Interviewer: The site on ferrous iron transport protein A from Euryarchaeota poses a mixed chemical problem: a nanobody has to cover greasy side chains, pair with exposed backbone and accommodate nearby charges.

The target sequence: MFPLAFVGEGKRVILKYFAGGHGIFRKLVDMGLNPGSEIFVVRNQMAGPLIISVKGGQIALGRGIAMKIYVEVKE

The starting nanobody: QVQLVESGGGSVQAGGSLRLSCAASGSTSSIYTMGWFRQAPGKEREGVAALLRSSGFTYYADSVKGRFTVSLDNAKNTVYLQMNSLKPEDTALYYCAASPDDIVDLRTEENYDYWGQGTQVTVSA

Modelled complex:
């Protein structure tokens, strides 16, 4: 497992857990970011926000939040 | 607490322009995302545009991309929505929204903790 912030563009990963507070976790769940959710990294230039694709849309995440989302590579 | 007050709405002819303002007050230093939503009669509220304050990144719904511009004046704690080339389908109640979290998702309102009361934009053919 490693932070989503370090996942390269074009990779698919599975969300395993969130290391942050419960308030922001609830928001992420409401956006479709649950443990077991598939995440596709659309854009990550290792500076600025990440752009990810989850069921039904794209989300921009600040790097601080992406550092707290732990994932495993799907392939 | 954060309070948001929209202004700048009105009636224009198709092809015209309007600039909406959203003045934020209160504990604004904790706000990292500001955005605009709109609700047309009989429709669900939808995301229009948003700005991530930390990076200056801006995001737009496909229906407004190239016509609308969101910007921020940090000194005034005010976000703007410049709306150009307005169409009748842009007619809606426009809401300003803000979040303490550095996240944009135009599909949903769930990130936004603070909301204005809305300002009406009417575009006649």
């Amino acid at each position: 497992m490693f932070p989503l912030a370090f996942v390269g563009e074009g990779k698919r990963v599975i969300l395993k857990y969130f290391a942050g507070g419960h308030g922001i976790f609830r928001k992420l769940v409401d956006m479709g970011l649950n443990p077991g959710s598939e995440i596709f990294v659309v854009r990550n230039q290792m500076a600025g926000p990440l752009i990810i694709s989850v069921k039904g849309g794209q989300i921009a995440l600040g790097r601080g939040i992406a550092m707290k989302i732990y994932v495993e590579v799907k392939e | 607490q954060v309070q948001l007050v929209e202004s700048g709405g009105g009636s224009v002819q198709a092809g015209g322009s309007l600039r909406l303002s959203c003045a934020a007050s209160g504990s604004t230093s904790s706000i990292y995302t500001m955005g605009w939503f709109r609700q047309a009669p009989g429709k669900e509220r939808e995301g229009v545009a948003a700005l991530l304050r930390s990076s200056g990144f801006t995001y737009y719904a496909d229906s407004v991309k190239g016509r609308f511009t969101v910007s921020l004046d940090n000194a005034k704690n005010t976000v703007y929505l410049q709306m150009n080339s307005l169409k009748p389908e842009d007619t809606a109640l426009y809401y300003c929204a803000a979040s303490p979290d550095d996240i944009v998702d135009l599909r949903t309102e769930e990130n936004y903790d603070y909301w204005g009361q809305g300002t009406q934009v009417t575009v006649s053919a």

Numbering runs sequentially along each chain, without an antibody scheme. How do they meet?

Designer: Mostly through the binder's CDR3. Its Ile103 rests against target Ile24, Met31, Leu61 and Ile65, while its neighbours make backbone hydrogen bonds to target Gly62 and Ala60. All structures and binding effects here are computed, not measured, and may be mistaken. Each step edits the reference, the best binder so far, initially the starting one.

Interviewer: Take D102V/R107Y, in CDR3. Asp102 pairs backbones with target Gly62, and Arg107 hydrogen-bonds to the backbone of target Met31 and Lys55. How is the predicted favourability of binding affected?

Designer: It goes far down, with no reliable pose. Tyrosine may be unable to replace arginine's bonds to backbone, but valine could also be responsible.

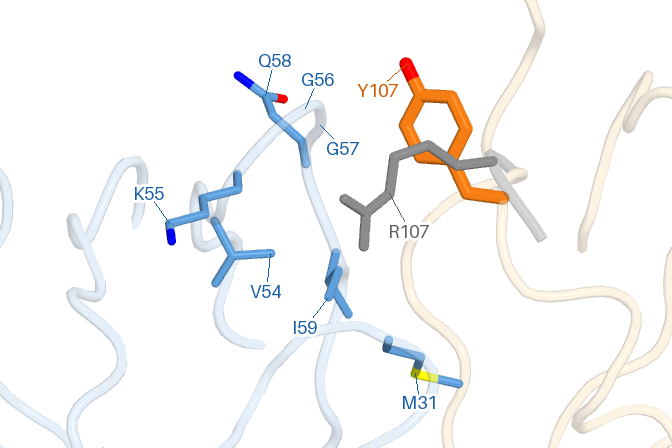
R107Y overlaid on the earlier pose near target Met31, Lys55 and Gly56, with the old side chain gray, the new one orange and target residues blue. Each close-up shows one of several predicted models, with close polar atoms joined by dashes; the text follows the consensus of the predictions, so the two can differ.

Interviewer: Consider Y59W/R107Y. Tyr59, in CDR2, has no lasting target contact, while Arg107 also lies against target Gly56 and Gly57. Does this raise, lower or preserve predicted binding?

Designer: It lowers it greatly, again leaving the pose uncertain. Suspicion falls on the shared R107Y, though it never appears alone.

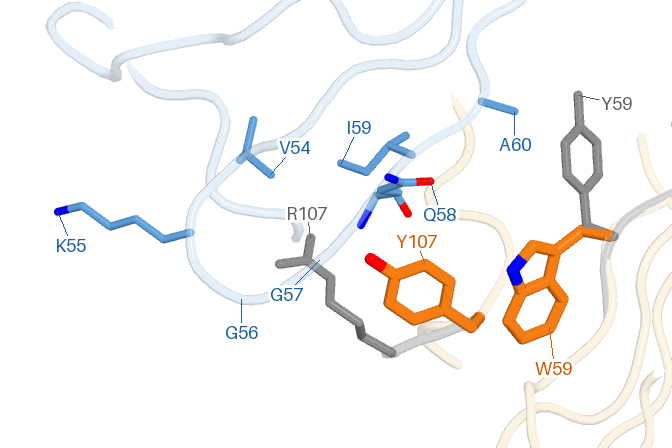
R107Y/Y59W overlaid on the earlier pose, beside target Lys55, Gly56, Gln58 and Ala60.

Interviewer: In D102G/E110D, Asp102 sits against target Gly62, and Glu110 lies near the like charge of target Asp30. Which direction does predicted binding move?

Designer: Steeply downward, without a dependable pose. Glycine may loosen the paired backbone, and aspartate keeps the potentially repulsive charge.

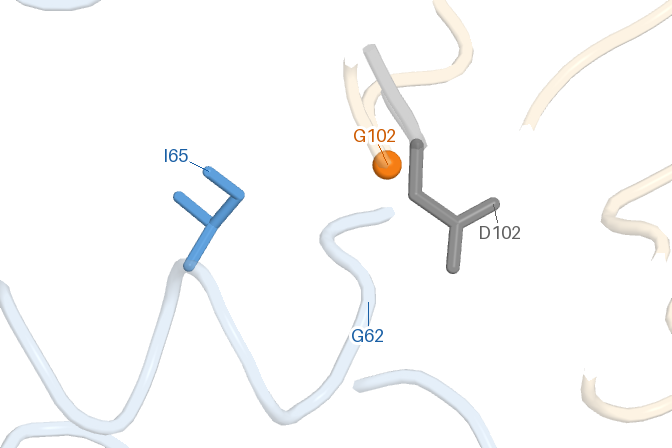
D102G near target Gly62 and Ile65.

Interviewer: Next is S99R/D105Y, in CDR3. Ser99 grazes target Lys27, and Asp105 leans on target Met31 and Ile59. What happens to computed favourability?

Designer: It drops sharply, and no convincing complex emerges. Arginine may repel the lysine, or tyrosine may crowd the interface.

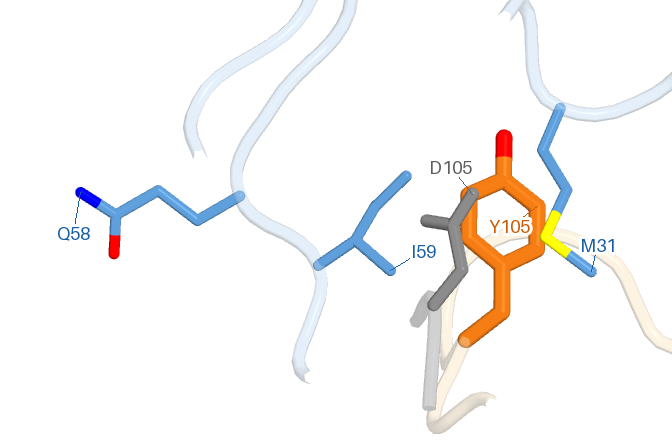
D105Y beside target Met31, Gln58 and Ile59.

Interviewer: Consider F57Y/D102N. Phe57, in CDR2, touches target Pro49, and Asp102 has its backbone bond to target Gly62. Is predicted binding raised, lowered or preserved?

Designer: Lowered, by a wide margin. With no trustworthy pose, contacts cannot tell us whether the added hydroxyl or the lost charge matters.

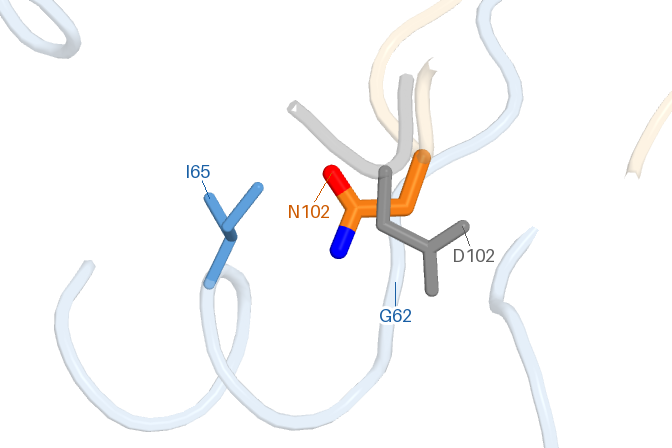
D102N next to target Gly62 and Ile65.

Interviewer: With Y32F/D102E, Tyr32 in CDR1 has no steady partner, and Asp102 again starts against target Gly62. Which way does modelled binding go?

Designer: Strongly upward, and this becomes the reference. Glu102 keeps the backbone bond, and Phe32 still lacks a steady partner. Binder Ile103 and Asn111 actually lose packing on target Ile24 and Met31 respectively, so contacts don't explain the gain. Position 102 may prefer an acid, but neither edit can claim the credit.

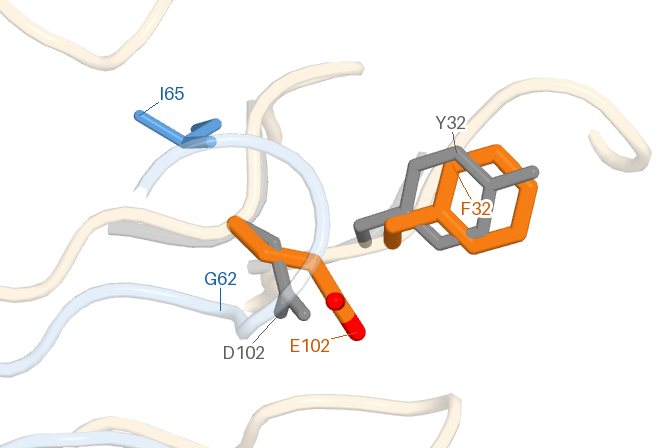
D102E/Y32F, with target Gly62 and Ile65.

Interviewer: Now L52I/T108S. Leu52 in CDR2 rests on target Pro49, and Thr108 in CDR3 on target Met31. How does predicted favourability respond?

Designer: It falls heavily. Ile52 reaches target Pro49 and Ala60, but Ser108 loses its contact, and binder Arg107 loses its bond to Met31. Removing threonine's methyl may loosen that side, or isoleucine's branching may fit poorly.

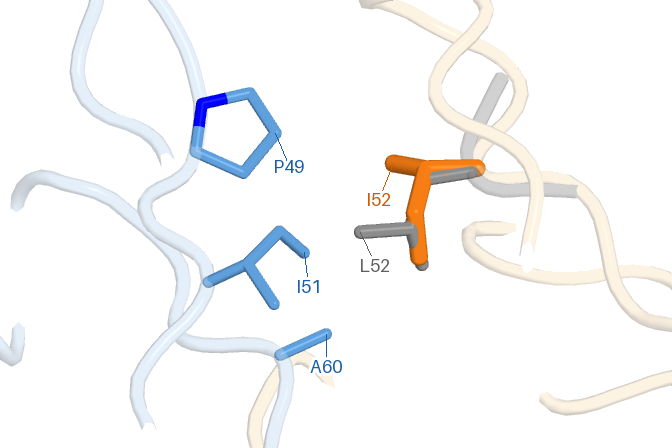
L52I near target Pro49, Ile51 and Ala60, with the old binder overlaid on the new pose.

Interviewer: Consider F57D/D101R. Phe57 now covers target Pro49, Ile51 and Ala60. Asp101, in CDR3, touches target Ile24 and forms a salt bridge with Lys27. Is binding expected to rise, fall or hold?

Designer: To fall a long way, with no credible pose. A positive charge facing the lysine is a plausible cause, though the aromatic cover disappears too.

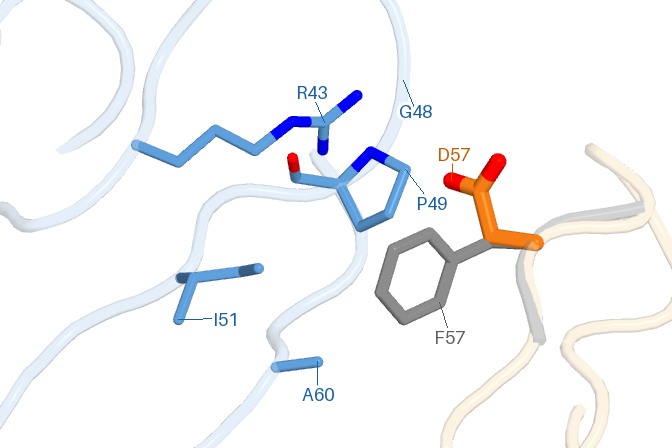
F57D overlaid on the earlier pose, near target Arg43, Pro49, Ile51 and Ala60.

Interviewer: For S99T/E110G, Ser99 brushes target Lys27, and Glu110 lies against target Asp30. Where does predicted binding move?

Designer: Far downward. Thr99 hydrogen-bonds to target Lys27, which Gly110 just brushes, but binder Thr108 comes off target Met31. Glycine's flexibility may cost more than removing a repulsion gains.

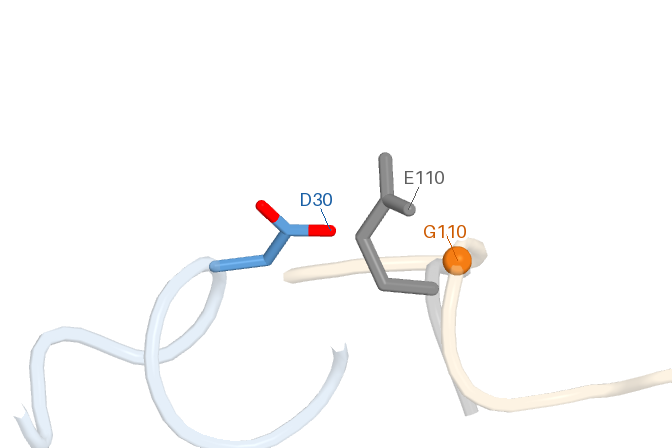
E110G beside target Asp30.

Interviewer: Take T33V/F57L. Thr33 in CDR1 makes no steady contact, and Phe57 lies over target Pro49, Ile51 and Ala60. What is the effect on modelled favourability?

Designer: It goes up, giving a new reference. Val33 has no steady contact either, while Leu57 meets target Arg43 and Gln45. Binder Phe32 now settles on target Pro49, Ala60 and Leu61. That nonpolar cover may outweigh some lost CDR3 contacts with target Ile24 and Met31, whichever edit brings it about.

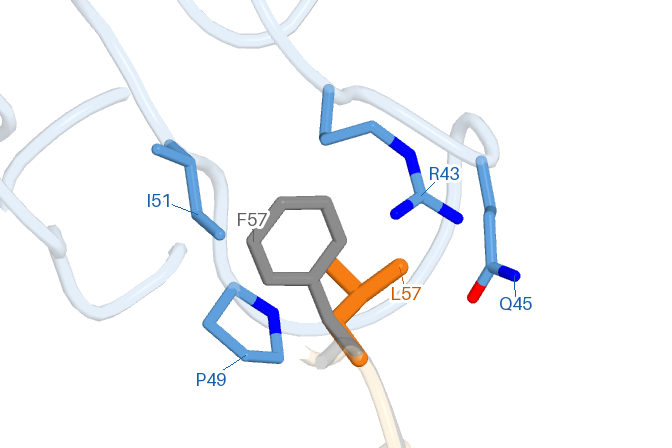
F57L among target Arg43, Gln45, Pro49 and Ile51, with the old binder overlaid on the new pose.

Interviewer: Consider L52M/L106E. Both leucines press on target Ile51 and Ala60. Leu52 also touches target Pro49, and Leu106, in CDR3, pairs backbones with target Gln58. Does predicted binding rise, fall or stay?

Designer: It falls drastically, and the pose is unresolved. Burying glutamate against a greasy strand is probably costly, and flexible methionine may contribute.

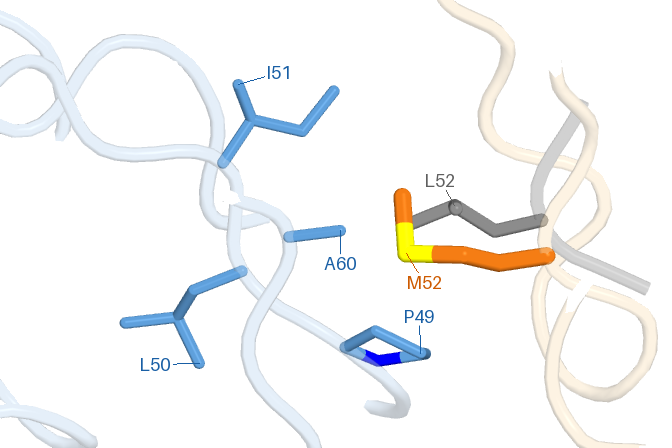
L52M near target Pro49, Ile51 and Ala60.

Interviewer: In D101S/L106Y, Asp101 has its salt bridge to target Lys27, and Leu106 lies along target Ile51, Gln58 and Ala60. Which direction does computed binding take?

Designer: Sharply downward. Ser101 manages a hydrogen bond to Lys27. Tyr106 bonds to Gln58 and touches Ala60 but leaves Ile51, and binder Arg107 loses its bond to target Gly56. Such hydrogen bonds seem poor substitutes for an ion pair and snug aliphatic packing.

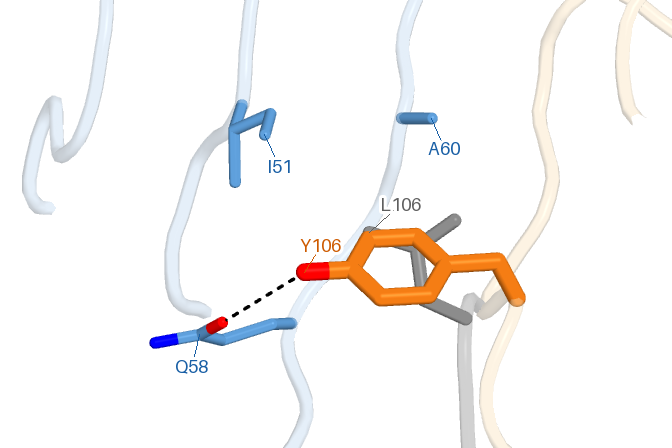
L106Y beside target Ile51, Gln58 and Ala60.

Interviewer: Next, L57G/Y59R. Leu57 touches target Arg43 and Gln45, and Tyr59 now rests on target Gln58. How is predicted favourability affected?

Designer: It goes down. The pose shifts, Gly57 has no steady contact, and Arg59 bonds to Gln58 while lying on target Ile51 and Ala60. CDR3 gains contacts, but binder Phe32 leaves its patch, which may be the greater loss.

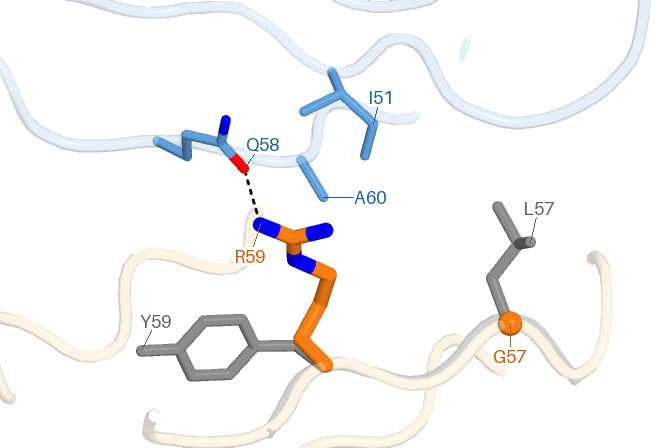
Y59R/L57G near target Ile51, Gln58 and Ala60, with the old binder overlaid on the new pose.

Interviewer: Consider S55A/Y59L, in CDR2. Ser55 touches target Pro49, and Tyr59 target Gln58. Does this raise, lower or preserve expected binding?

Designer: It lowers it. Ala55 stays on Pro49, and Leu59 moves to target Ala60. Despite contacts gained elsewhere, binder Phe32 again comes away, suggesting that Tyr59 helps hold the arrangement that seats it.

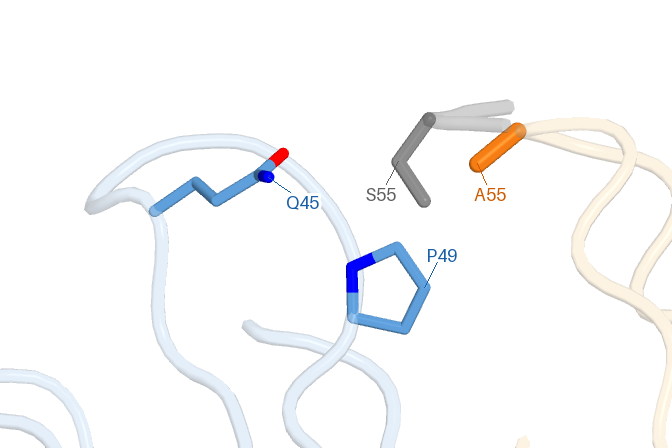
S55A next to target Gln45 and Pro49.

Interviewer: With L57D/N111D, Leu57 lies against target Arg43 and Gln45, while Asn111 in CDR3 skims target Met31. Which way does predicted binding move?

Designer: Upward, so this is now the reference. Asp57 sits against Arg43 and hydrogen-bonds to Gln45, as does the backbone of binder Ser55. Asp111 still only skims Met31. An acid plausibly suits that polar, positive corner, though either edit could contribute. The earlier drop with Asp57 may therefore reflect D101R or the different background.

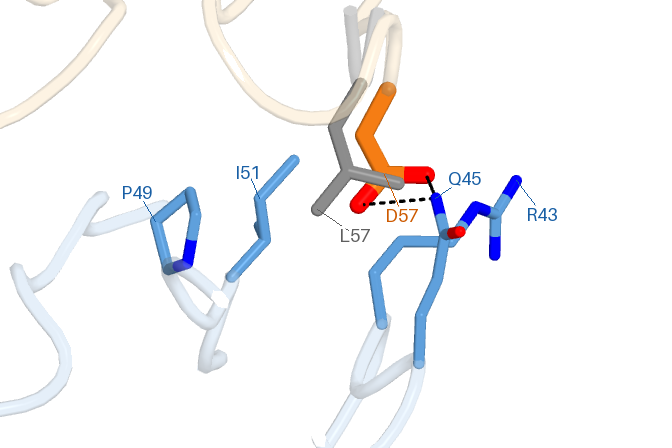
L57D among target Arg43, Gln45, Pro49 and Ile51.

Interviewer: Take F32L/Y59F. Phe32 covers target Pro49, Ala60, Leu61 and Gly62, and Tyr59 touches target Gln58. What becomes of computed favourability?

Designer: It goes far down. Neither new residue holds a steady contact, and binder Ser55 slips off Pro49. Leucine may be too small to span the patch, and tyrosine's hydroxyl may matter too.

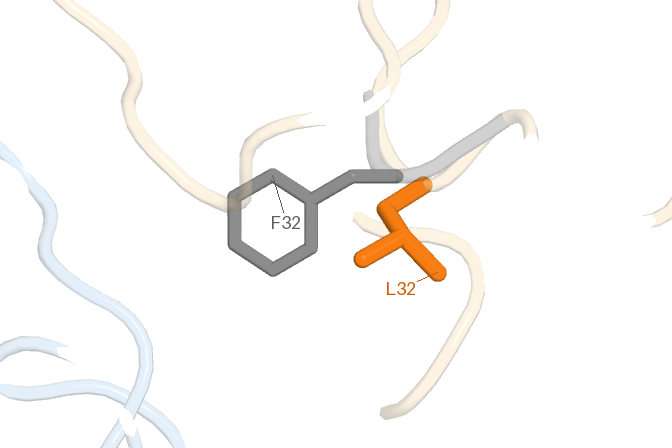
F32L, with the old binder overlaid on the new pose and no target residue near enough to draw.

Interviewer: Consider T58Y/D101L. Thr58 in CDR2 grazes target Ile51, and Asp101 pairs with target Lys27. Is modelled binding raised, lowered or preserved?

Designer: Lowered. Tyr58 merely brushes target Arg43 and Ile51, and Leu101 has no steady partner. Binder Asp111 takes over the salt bridge, perhaps cushioning the loss.

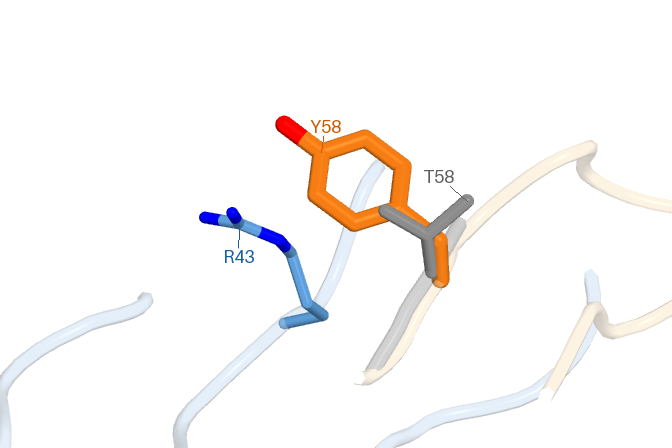
T58Y near target Arg43.

Interviewer: In E102N/V104L, Glu102 and Val104 pair their backbones with target Gly62 and Ala60 respectively. Which direction does predicted binding move?

Designer: Steeply downward, so the reference stands. Both bonds survive and Asn102 also touches target Ile65, while binder Phe32 loses target Leu61. These small changes hardly explain the drop, though it again accompanies a neutral residue at 102.

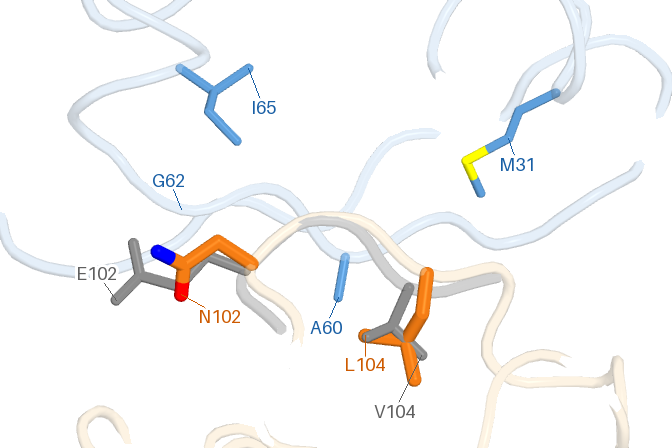
E102N/V104L beside target Met31, Ala60, Gly62 and Ile65.

Interviewer: Which design ranks best overall?

Designer: The one carrying Y32F/T33V/F57D/D102E/N111D. Its predicted binding is far better than the start's, with a confidently modelled interface.

Its sequence: QVQLVESGGGSVQAGGSLRLSCAASGSTSSIFVMGWFRQAPGKEREGVAALLRSSGDTYYADSVKGRFTVSLDNAKNTVYLQMNSLKPEDTALYYCAASPDEIVDLRTEEDYDYWGQGTQVTVSA

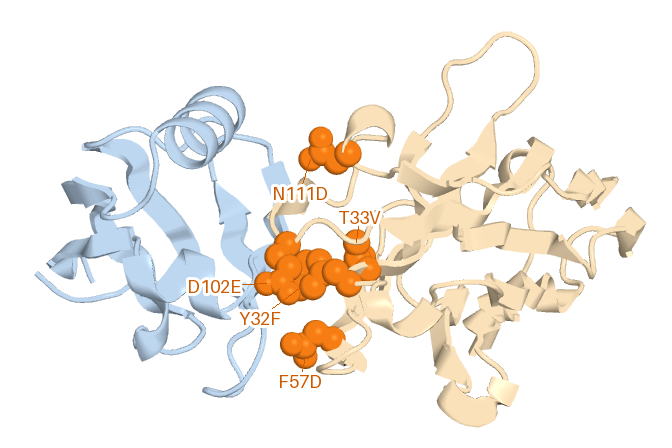
The whole final complex, with the target pale blue, the binder pale orange and side chains that differ from the start as orange spheres.

Interviewer: So what does this target want from a binder?

Designer: The predictions favour a CDR3 whose backbone at 102, 104 and 106 pairs with target Gly62, Ala60 and Gln58. Binder Ile103, never edited, supplies aliphatic bulk against target Leu28, Met31, Leu61 and Ile65. Binder Phe32, Leu52 and Leu106 cover the nonpolar stretch around target Pro49, Ile51 and Ala60.

Around that core, they favour acids at binder 101, facing target Lys27, at 57, beside target Arg43 and Gln45, and at 102, for less evident reasons. They also favour keeping binder Tyr59 on target Gln58 and binder Arg107 bonded to the backbone of target Gly56.

Because the edits come in pairs, each preference is an inference. Still, the predictions argue against neutralising or reversing the acids at 101 and 102, putting charge or an aromatic ring at 106, introducing glycine into these loops, and gaining scattered contacts at the price of unseating Phe32.